Editing a minibinder against a SnoaL-like domain-containing protein

The target was a SnoaL-like domain-containing protein from Sphingomonadaceae.

Target sequence: MTVSGLTDREQIYDLKVRYGRAVDTYDTDLMRSCFTEGATWRYDPIGGEGQLMRGWDEFSIFWAQMQEPMQCTHQFTNFTFDIQGDDAAYSCLLLAQHWPRDADFAGGKVPLFTVGGRYDSRARRTKSGWRIYEHRETTLWECGEAGAIWGQSG

Starting binder sequence: MNFFDLLDPEELRKFFAEYLISLNKELKESGEFSDEEIKEILKEAKKEFMKLMTPDQQKEIARLYII

Structure prediction before any mutation:
Amino acid sequence: MTVSGLTDREQIYDLKVRYGRAVDTYDTDLMRSCFTEGATWRYDPIGGEGQLMRGWDEFSIFWAQMQEPMQCTHQFTNFTFDIQGDDAAYSCLLLAQHWPRDADFAGGKVPLFTVGGRYDSRARRTKSGWRIYEHRETTLWECGEAGAIWGQSG
Amino acid sequence: MNFFDLLDPEELRKFFAEYLISLNKELKESGEFSDEEIKEILKEAKKEFMKLMTPDQQKEIARLYII
Repeated sequence: MTVSGLTDREQIYDLKVRYGRAVDTYDTDLMRSCFTEGATWRYDPIGGEGQLMRGWDEFSIFWAQMQEPMQCTHQFTNFTFDIQGDDAAYSCLLLAQHWPRDADFAGGKVPLFTVGGRYDSRARRTKSGWRIYEHRETTLWECGEAGAIWGQSG
Repeated sequence: MNFFDLLDPEELRKFFAEYLISLNKELKESGEFSDEEIKEILKEAKKEFMKLMTPDQQKEIARLYII
């Protein structure tokens, strides 16, 4: 039990849930509120290393464009925490579904793109609560066609 | 053979991401554009690059936007 009636691990869990809500609802203010000013983002593809993005200015380039082609849901499970004072490492599994914004569910032909991944991330306690300062996701498997969501030419 | 055929997937993503990051910084530093205008310029830049790519190359670029 900590201040506010929530443990630190409960607060970090809630932070990750807010992150998921922000991405699934395309809520830019909520998304930005999940991170420290100098946070980093990295999304490692299967067998590779992703582009490191430093600060909101770099991340927002990609964040701003994801809303147009797709909708998504993000589900997080199997959390582990290593909390040391005002610094924490956490991990969790990800199951995310992405589909075109104009998908015809009634027609039964929805091209889904699924990511099975793992977050290995770090958060710190700030005056505004816990915030993510190192956001790292590794894709472990995927299913479907990423390009189908993006309206590929050719 | 297009220019992007010379890049492996990691190099392709890095080249494209670094290009957009550099362009975004230049546009912001100019003071000439609103945030919304910059978003549209970057969107058009993405579209123009995608036209020059194979479907497999486009798939690699799409991963930068799947969050």

Every structure and outcome described here was predicted by a model, and none was measured in an experiment.

Trial 1. The edit was lysine 28 to histidine, in the binder's first helix, where the lysine lay against target Asp57 in a salt bridge. It was predicted to weaken binding greatly, and the starting design remained the baseline. The variant could not be placed reliably on the target. Histidine is shorter and mostly uncharged, so it probably could not sustain the charge pair.

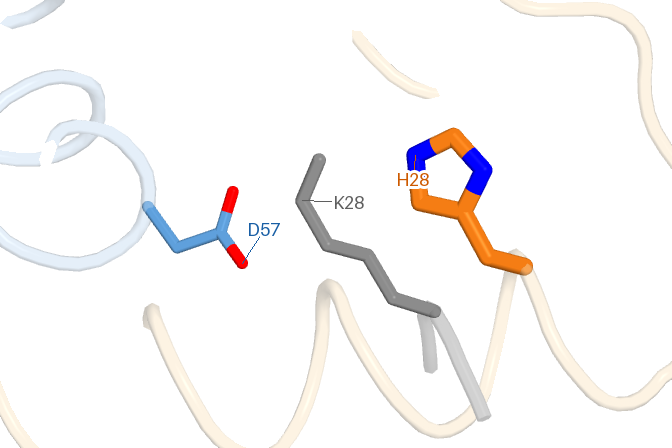
Lysine 28 to histidine near target Asp57, with the old side chain gray, the new one orange and the target blue. In every panel, a dashed line is a polar contact in that particular model; the text follows the consensus of the predictions, so the two can differ.

Trial 2. The edits were lysines 43 and 46 to glutamate in the second helix, and glutamine 58 to tryptophan and tyrosine 65 to valine in the third. Lys43 had touched target Gln65 and paired with Glu68, Lys46 had rested on target Trp150, and Tyr65 on target Phe62, Gln65 and Trp150. Gln58 had no lasting partner. This binder was predicted to be a far looser partner and was dropped. No dependable complex emerged. Charge repulsion and the loss of the tyrosine ring were both plausible causes.

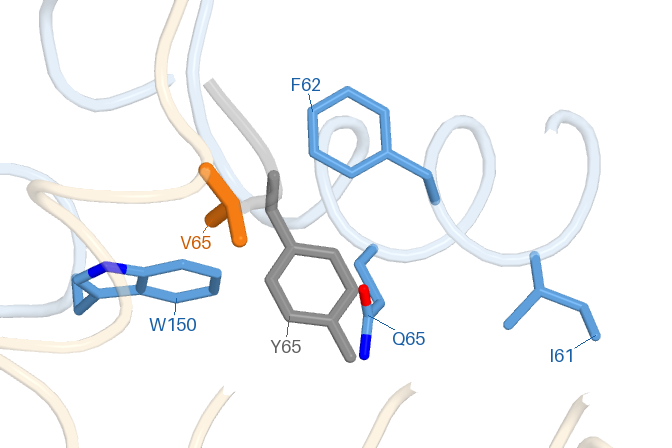
Tyrosine 65 to valine, with target Ile61, Phe62, Gln65 and Trp150.

Trial 3. Glutamate 18 to alanine shortened a first-helix residue that only grazed target Gln51. Predicted binding persisted about unchanged, and the baseline stayed. Ala18 had no regular contact, while binder Leu20 picked up target Phe62. The glutamate apparently contributed little.

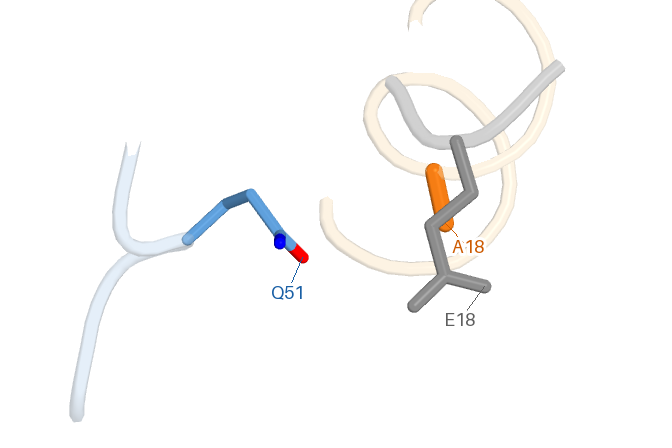
Glutamate 18 to alanine, with target Gln51.

Trial 4. Arginine 13 to methionine altered a first-helix residue resting on target Pro45. On this prediction, the edit made binding much weaker, and it was discarded. The model found no convincing bound arrangement. Methionine can also lie against proline, so arginine's charge or reach may have mattered, though that contact alone did not explain the loss.

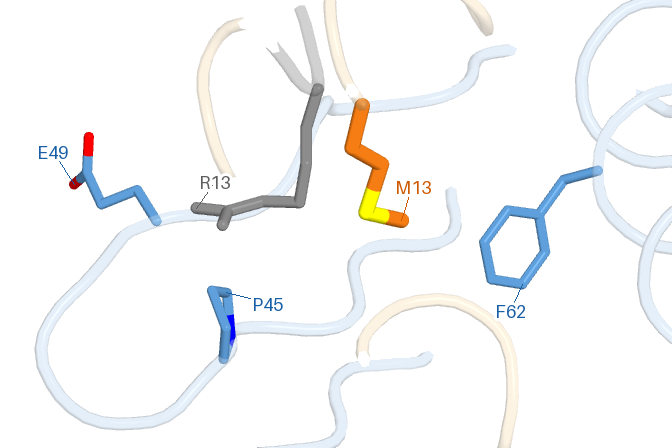
Arginine 13 to methionine, with target Pro45, Glu49 and Phe62.

Trial 5. This trial combined isoleucines 21 and 67 to valine with arginine 63 and leucine 64 to phenylalanine. Ile21 had touched target Glu58 and Ile61, Arg63 had paired with target Glu142, and Leu64 had met target Phe62. Ile67, the binder's last residue, had sat among target Val23, Tyr43, Phe59, Trp63 and Met66, its backbone hydrogen-bonded to His74. The set was computed to reduce affinity sharply and was dropped. With no reliable structure, a broken salt bridge and an underfilled pocket remained only possible explanations.

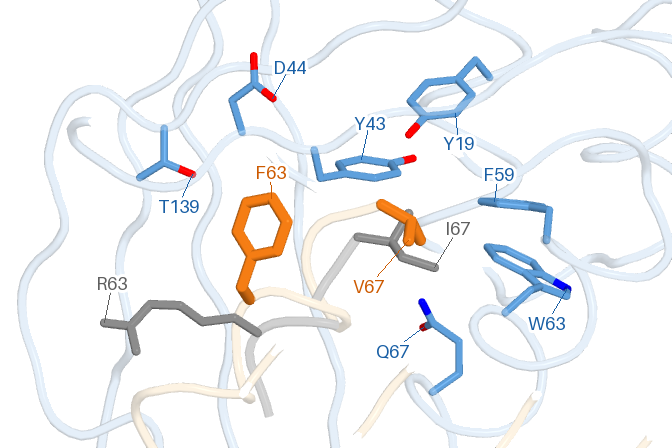
Isoleucine 67 to valine and arginine 63 to phenylalanine, with target residues including Tyr43, Phe59, Trp63 and Thr139.

Trial 6. The edits were alanine 17 to aspartate, glutamate 18 to phenylalanine, isoleucine 21 to tyrosine and lysine 51 to serine. Ala17 and, faintly, Glu18 had touched target Gln51, Ile21 had met target Glu58 and Ile61, and Lys51 had no steady partner. Predicted affinity was far lower than the baseline's, so none was kept. Asp17 only brushed the target, Tyr21 lost Ile61, and Phe18 and Ser51 held nothing. Binder Lys39, Leu42 and Leu64 lost packing, although other residues gained some. Added charge and bulk may have unseated the first helix.

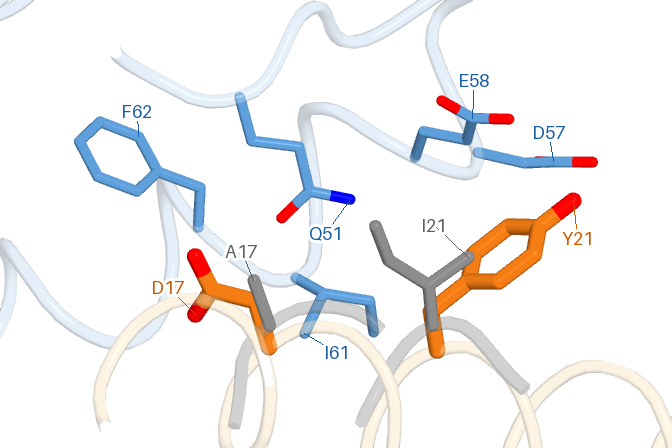
Isoleucine 21 to tyrosine and alanine 17 to aspartate, with target Gln51, Asp57, Glu58, Ile61 and Phe62.

Trial 7. Lysine 46 to arginine changed a second-helix residue lying on target Trp150. The edit was predicted to strengthen binding and entered the baseline. Arg46 kept Trp150 and added a hydrogen bond to target Gln65. The backbone of binder Gln58 also bonded to Trp150 and Ala62 reached target Ile149, while Ile67 lost target Val23. Arginine's flat guanidinium group can rest on a ring while donating hydrogen bonds, which probably suited this site.

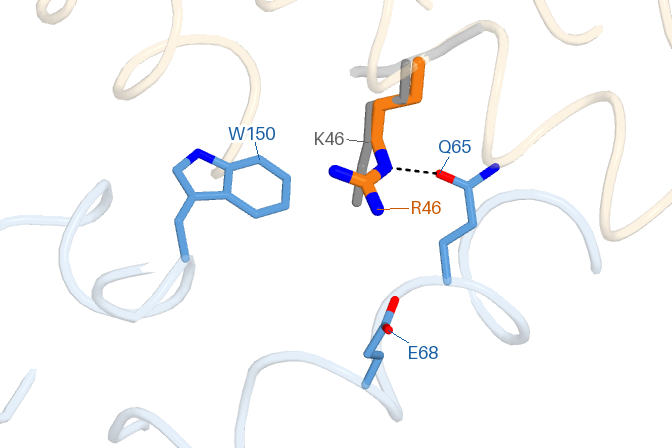
Lysine 46 to arginine, with target Gln65, Glu68 and Trp150.

Trial 8. The edits were leucine 20 to tyrosine, asparagine 24 to histidine, lysine 28 to asparagine and lysine 43 to glutamine. Leu20 had covered target Ile61 and Phe62, and Asn24 had touched Ile61 and bonded to the backbone of target Asp57. The lysines had paired with target Asp57 and Glu68, respectively. The result was predicted to be a much looser partner and was set aside. Its position on the target was uncertain. Losing the charge at position 28 echoed trial 1, but any of the edits could have contributed.

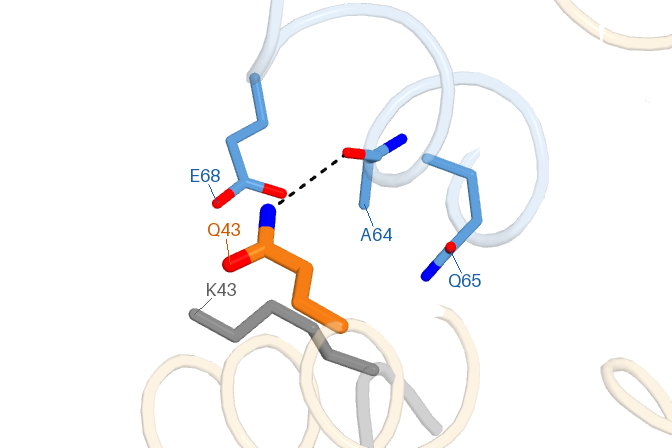
Lysine 43 to glutamine, with target Ala64, Gln65 and Glu68.

Trial 9. Lysine 47 to serine shortened a second-helix residue in marginal contact with target Glu68. Relative to the baseline, predicted binding deteriorated, so the lysine stayed. Ser47 skimmed target Ser153. Binder Ile67 regained target Val23, but Gln58 lost its bond to target Trp150 and Ala62 left target Ile149. The lysine may have attracted Glu68 even without close contact.

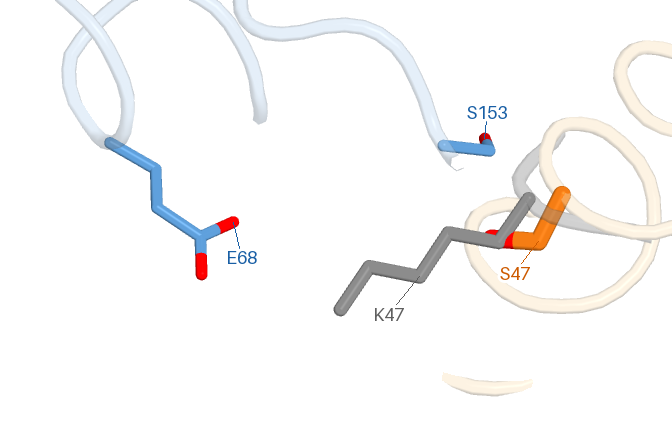
Lysine 47 to serine, with target Glu68 and Ser153.

Trial 10. The edits were glutamate 10 to serine, alanine 62 to isoleucine, arginine 63 to lysine and tyrosine 65 to methionine. Glu10 had grazed target Gly48 and Glu49, and Ala62 had touched target Ala146, Ile149 and Trp150. Arg63 had paired with target Glu142, and Tyr65 had lain on target Phe62, Gln65, Met66 and Trp150, hydrogen-bonding to Gln65. On this prediction, binding was little different, and the baseline stood. Ser10 stayed peripheral, Ile62 lost Ile149, Lys63 preserved the salt bridge, and Met65 kept the packing without the hydrogen bond. The main chemistry largely survived, though gains and losses may also have cancelled.

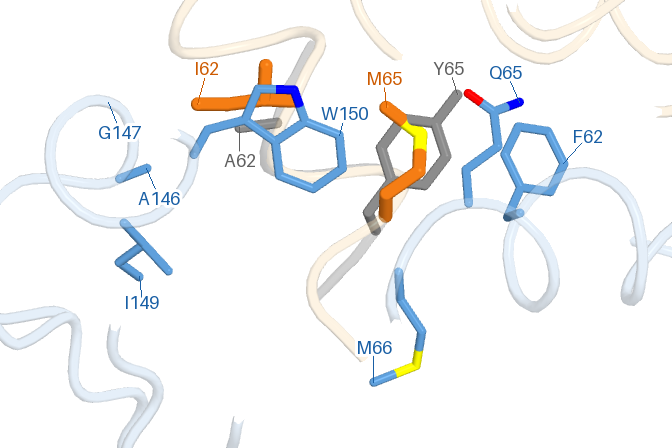
Tyrosine 65 to methionine and alanine 62 to isoleucine, with target residues including Phe62, Gln65, Ala146 and Trp150.

Trial 11. Isoleucine 67 to glutamate changed the terminal residue, which sat against target Tyr43, Phe59, Phe62 and Met66. The edit was computed to be strongly affinity-reducing and was rejected. Of those partners Glu67 kept only Tyr43, and it now lay by target Val115 and Glu137. Burying a carboxylate in a largely nonpolar pocket, next to another negative charge, was the likely cost.

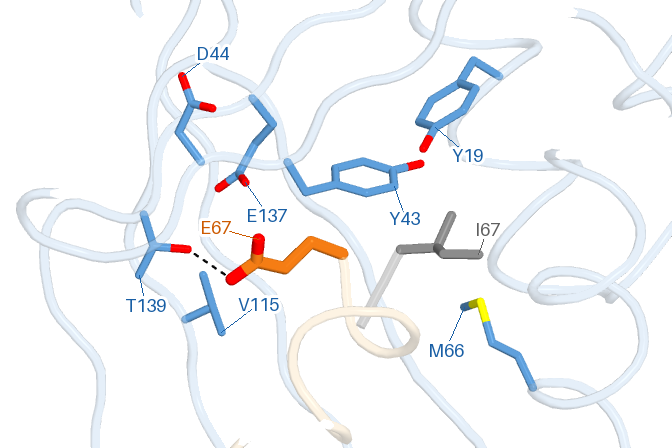
Isoleucine 67 to glutamate, with target residues including Tyr43, Val115 and Glu137.

Trial 12. Isoleucine 67 to phenylalanine changed the same pocket residue, whose backbone bonded to target His74. Predicted affinity was higher, and this variant became the baseline. Phe67 nestled against target Tyr43, Phe59, Phe62 and Trp63, and its backbone bonded to target Tyr19 and Tyr119 as well as His74. The ring probably fitted the aromatic lining better while positioning the chain's end for hydrogen bonding.

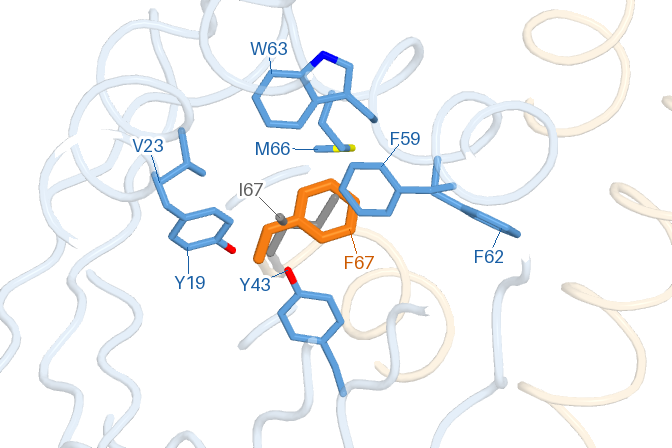
Isoleucine 67 to phenylalanine, with target residues including Tyr43, Phe59, Phe62 and Trp63.

Trial 13. Leucine 64 to phenylalanine enlarged a third-helix residue touching target Phe62. It was predicted to weaken binding and was not kept. Phe64 still met Phe62, but binder Ala17, Leu20 and Ile21 all lost contact with that ring. The larger side chain probably crowded out the first helix, outweighing new contacts made by binder Arg63 and Ile66.

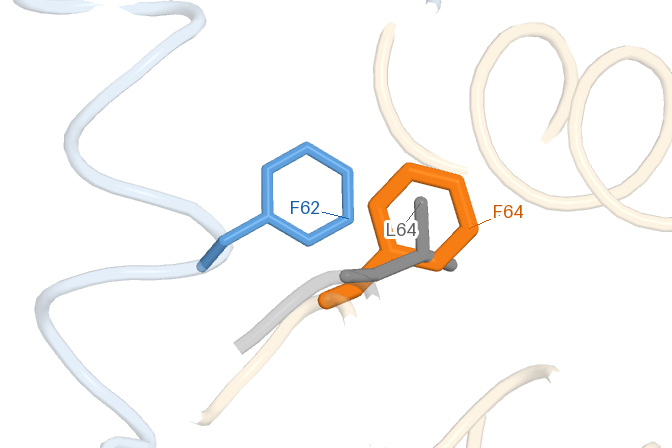
Leucine 64 to phenylalanine, with target Phe62.

Trial 14. The edits were glutamate 10 to aspartate, lysine 14 to serine, alanine 62 to leucine and isoleucine 66 to leucine. Glu10 had sat near the like charge of target Glu49, and Lys14 had brushed target Gln51. Ala62 had touched target Ala146, Ile149 and Trp150, and Ile66, in the tail, target Met70, His98, Phe113 and Ile149. This binder was predicted to be a tighter partner and became the baseline. Asp10 met target Gly48 and hydrogen-bonded to the Glu49 backbone, while Ser14 bonded to Gln51. The leucines kept the old partners, except that Leu66 lost Ile149. Binder Arg46 and Lys47 gained salt bridges to target Glu68, while Lys59 lost its bridge to target Glu145 and Phe67 its bond to target His74. Better polar pairing may have helped, but no edit was tested alone.

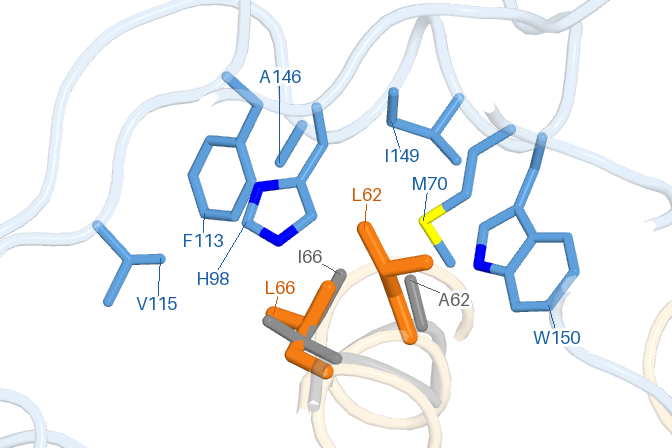
Isoleucine 66 to leucine and alanine 62 to leucine, with target residues including Met70, His98, Phe113 and Trp150.

Trial 15. Tyrosine 65 to phenylalanine changed a residue that lay on target Phe62, Gln65, Met66 and Trp150 and hydrogen-bonded to Gln65. Predicted binding declined relative to the baseline, and tyrosine was retained. Phe65 lost the hydrogen bond and the Met66 contact, and binder Met50 left Trp150. The hydroxyl probably helped seat the ring. Methionine had lacked it too in trial 10, but had kept Met66 and came with other edits.

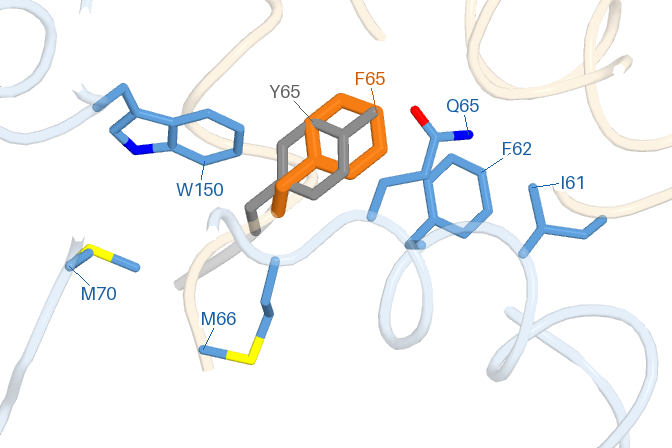
Tyrosine 65 to phenylalanine, with target residues including Phe62, Gln65, Met66 and Trp150.

Trial 16. The edits were alanine 17 to tyrosine, isoleucine 21 to leucine, proline 55 to asparagine and glutamine 58 to leucine. Ala17 had touched target Gln51 and Phe62, and Ile21 target Glu58, Ile61 and Phe62. Pro55 had grazed target Gln152, and Gln58 had bonded to target Gln152 and Trp150. On this prediction, binding was weaker, and the set was dropped. Tyr17 added hydrogen bonds to target Glu58 and the Leu52 backbone, but Leu21 lost Phe62, Asn55 had no partner, and Leu58 traded the Gln152 bond for packing. Binder Asp10 also lost its bond to target Glu49. The scattered losses may have outweighed the local gains.

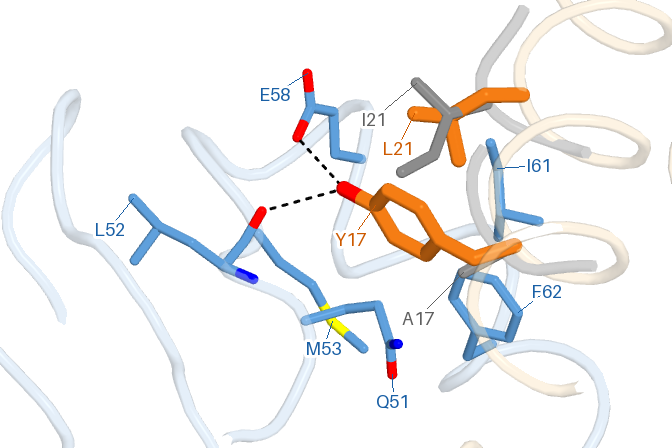
Alanine 17 to tyrosine and isoleucine 21 to leucine, with target residues including Gln51, Leu52, Glu58 and Phe62.

Trial 17. The edits were asparagine 24 to leucine, methionine 50 to phenylalanine, glutamine 58 to asparagine and phenylalanine 67 to tyrosine. Asn24 had touched target Ile61, Met50 target Trp150, and Gln58 target Trp150 and Gln152, while Phe67 filled the aromatic pocket. The set was computed to reduce affinity greatly and was rejected. Leu24 and Phe50 kept those partners, and Tyr67 bonded to the target backbone at Phe62 and Trp63. However, Asn58 lost Gln152, and binder Leu20 and Ile21 lost Phe62. A buried hydroxyl may have disturbed the fit, though its effect was not isolated.

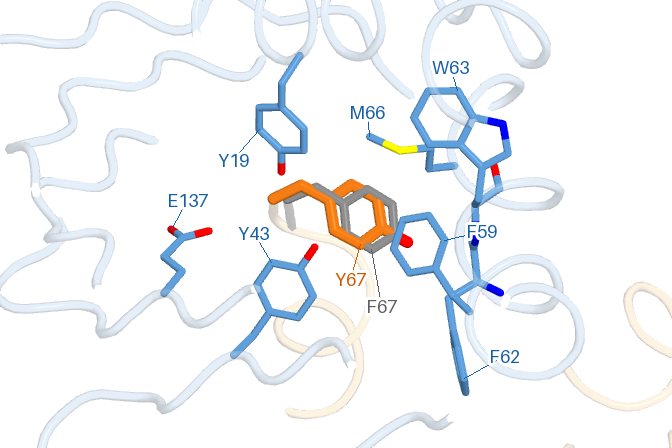
Phenylalanine 67 to tyrosine, with target residues including Tyr43, Phe59, Phe62 and Trp63.

The best design was the baseline from trial 14, predicted to bind far better than the start and with a confidently modelled interface. It carried glutamate 10 to aspartate, lysine 14 to serine, lysine 46 to arginine, alanine 62 to leucine, isoleucine 66 to leucine and isoleucine 67 to phenylalanine.

Final binder sequence: MNFFDLLDPDELRSFFAEYLISLNKELKESGEFSDEEIKEILKEARKEFMKLMTPDQQKEILRLYLF

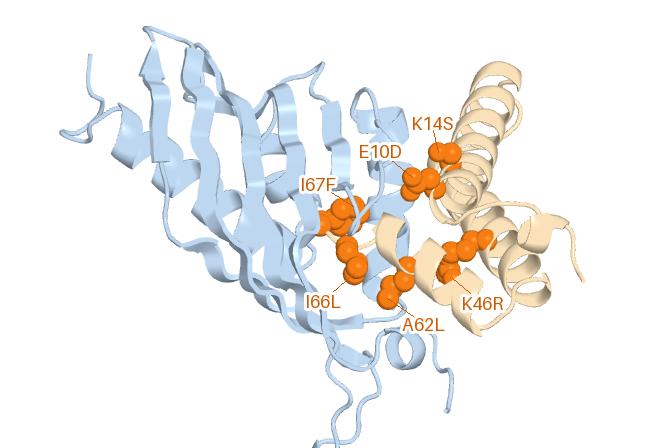
The final complex, with the target pale blue, the binder pale orange and the side chains that differ from the start as orange spheres.

The predictions favored a binder ending in a hydrophobic tail, with Phe67 in the target's aromatic pocket and Leu66 against target Met70, His98 and Phe113. Between target Gln65 and Trp150, they favored side chains that both pack and hydrogen-bond, namely binder Arg46 and Tyr65. Target Ile61 and Phe62 were best covered by modest aliphatic residues at binder positions 17, 20, 21 and 64.

Around this core, single edits supported keeping the binder's positively charged Arg13, Lys28 and Lys47. Support for a positive charge at 63, leucines at 62 and 66, and short polar residues at 10 and 14 came only from combined edits. The predictions disfavored an acid at 67, phenylalanine at 64 or 65, and removing the positive charges facing target Asp57 and Glu68. Less certainly, they also disfavored tyrosine at 67 and bulky rings on the first helix's contact face.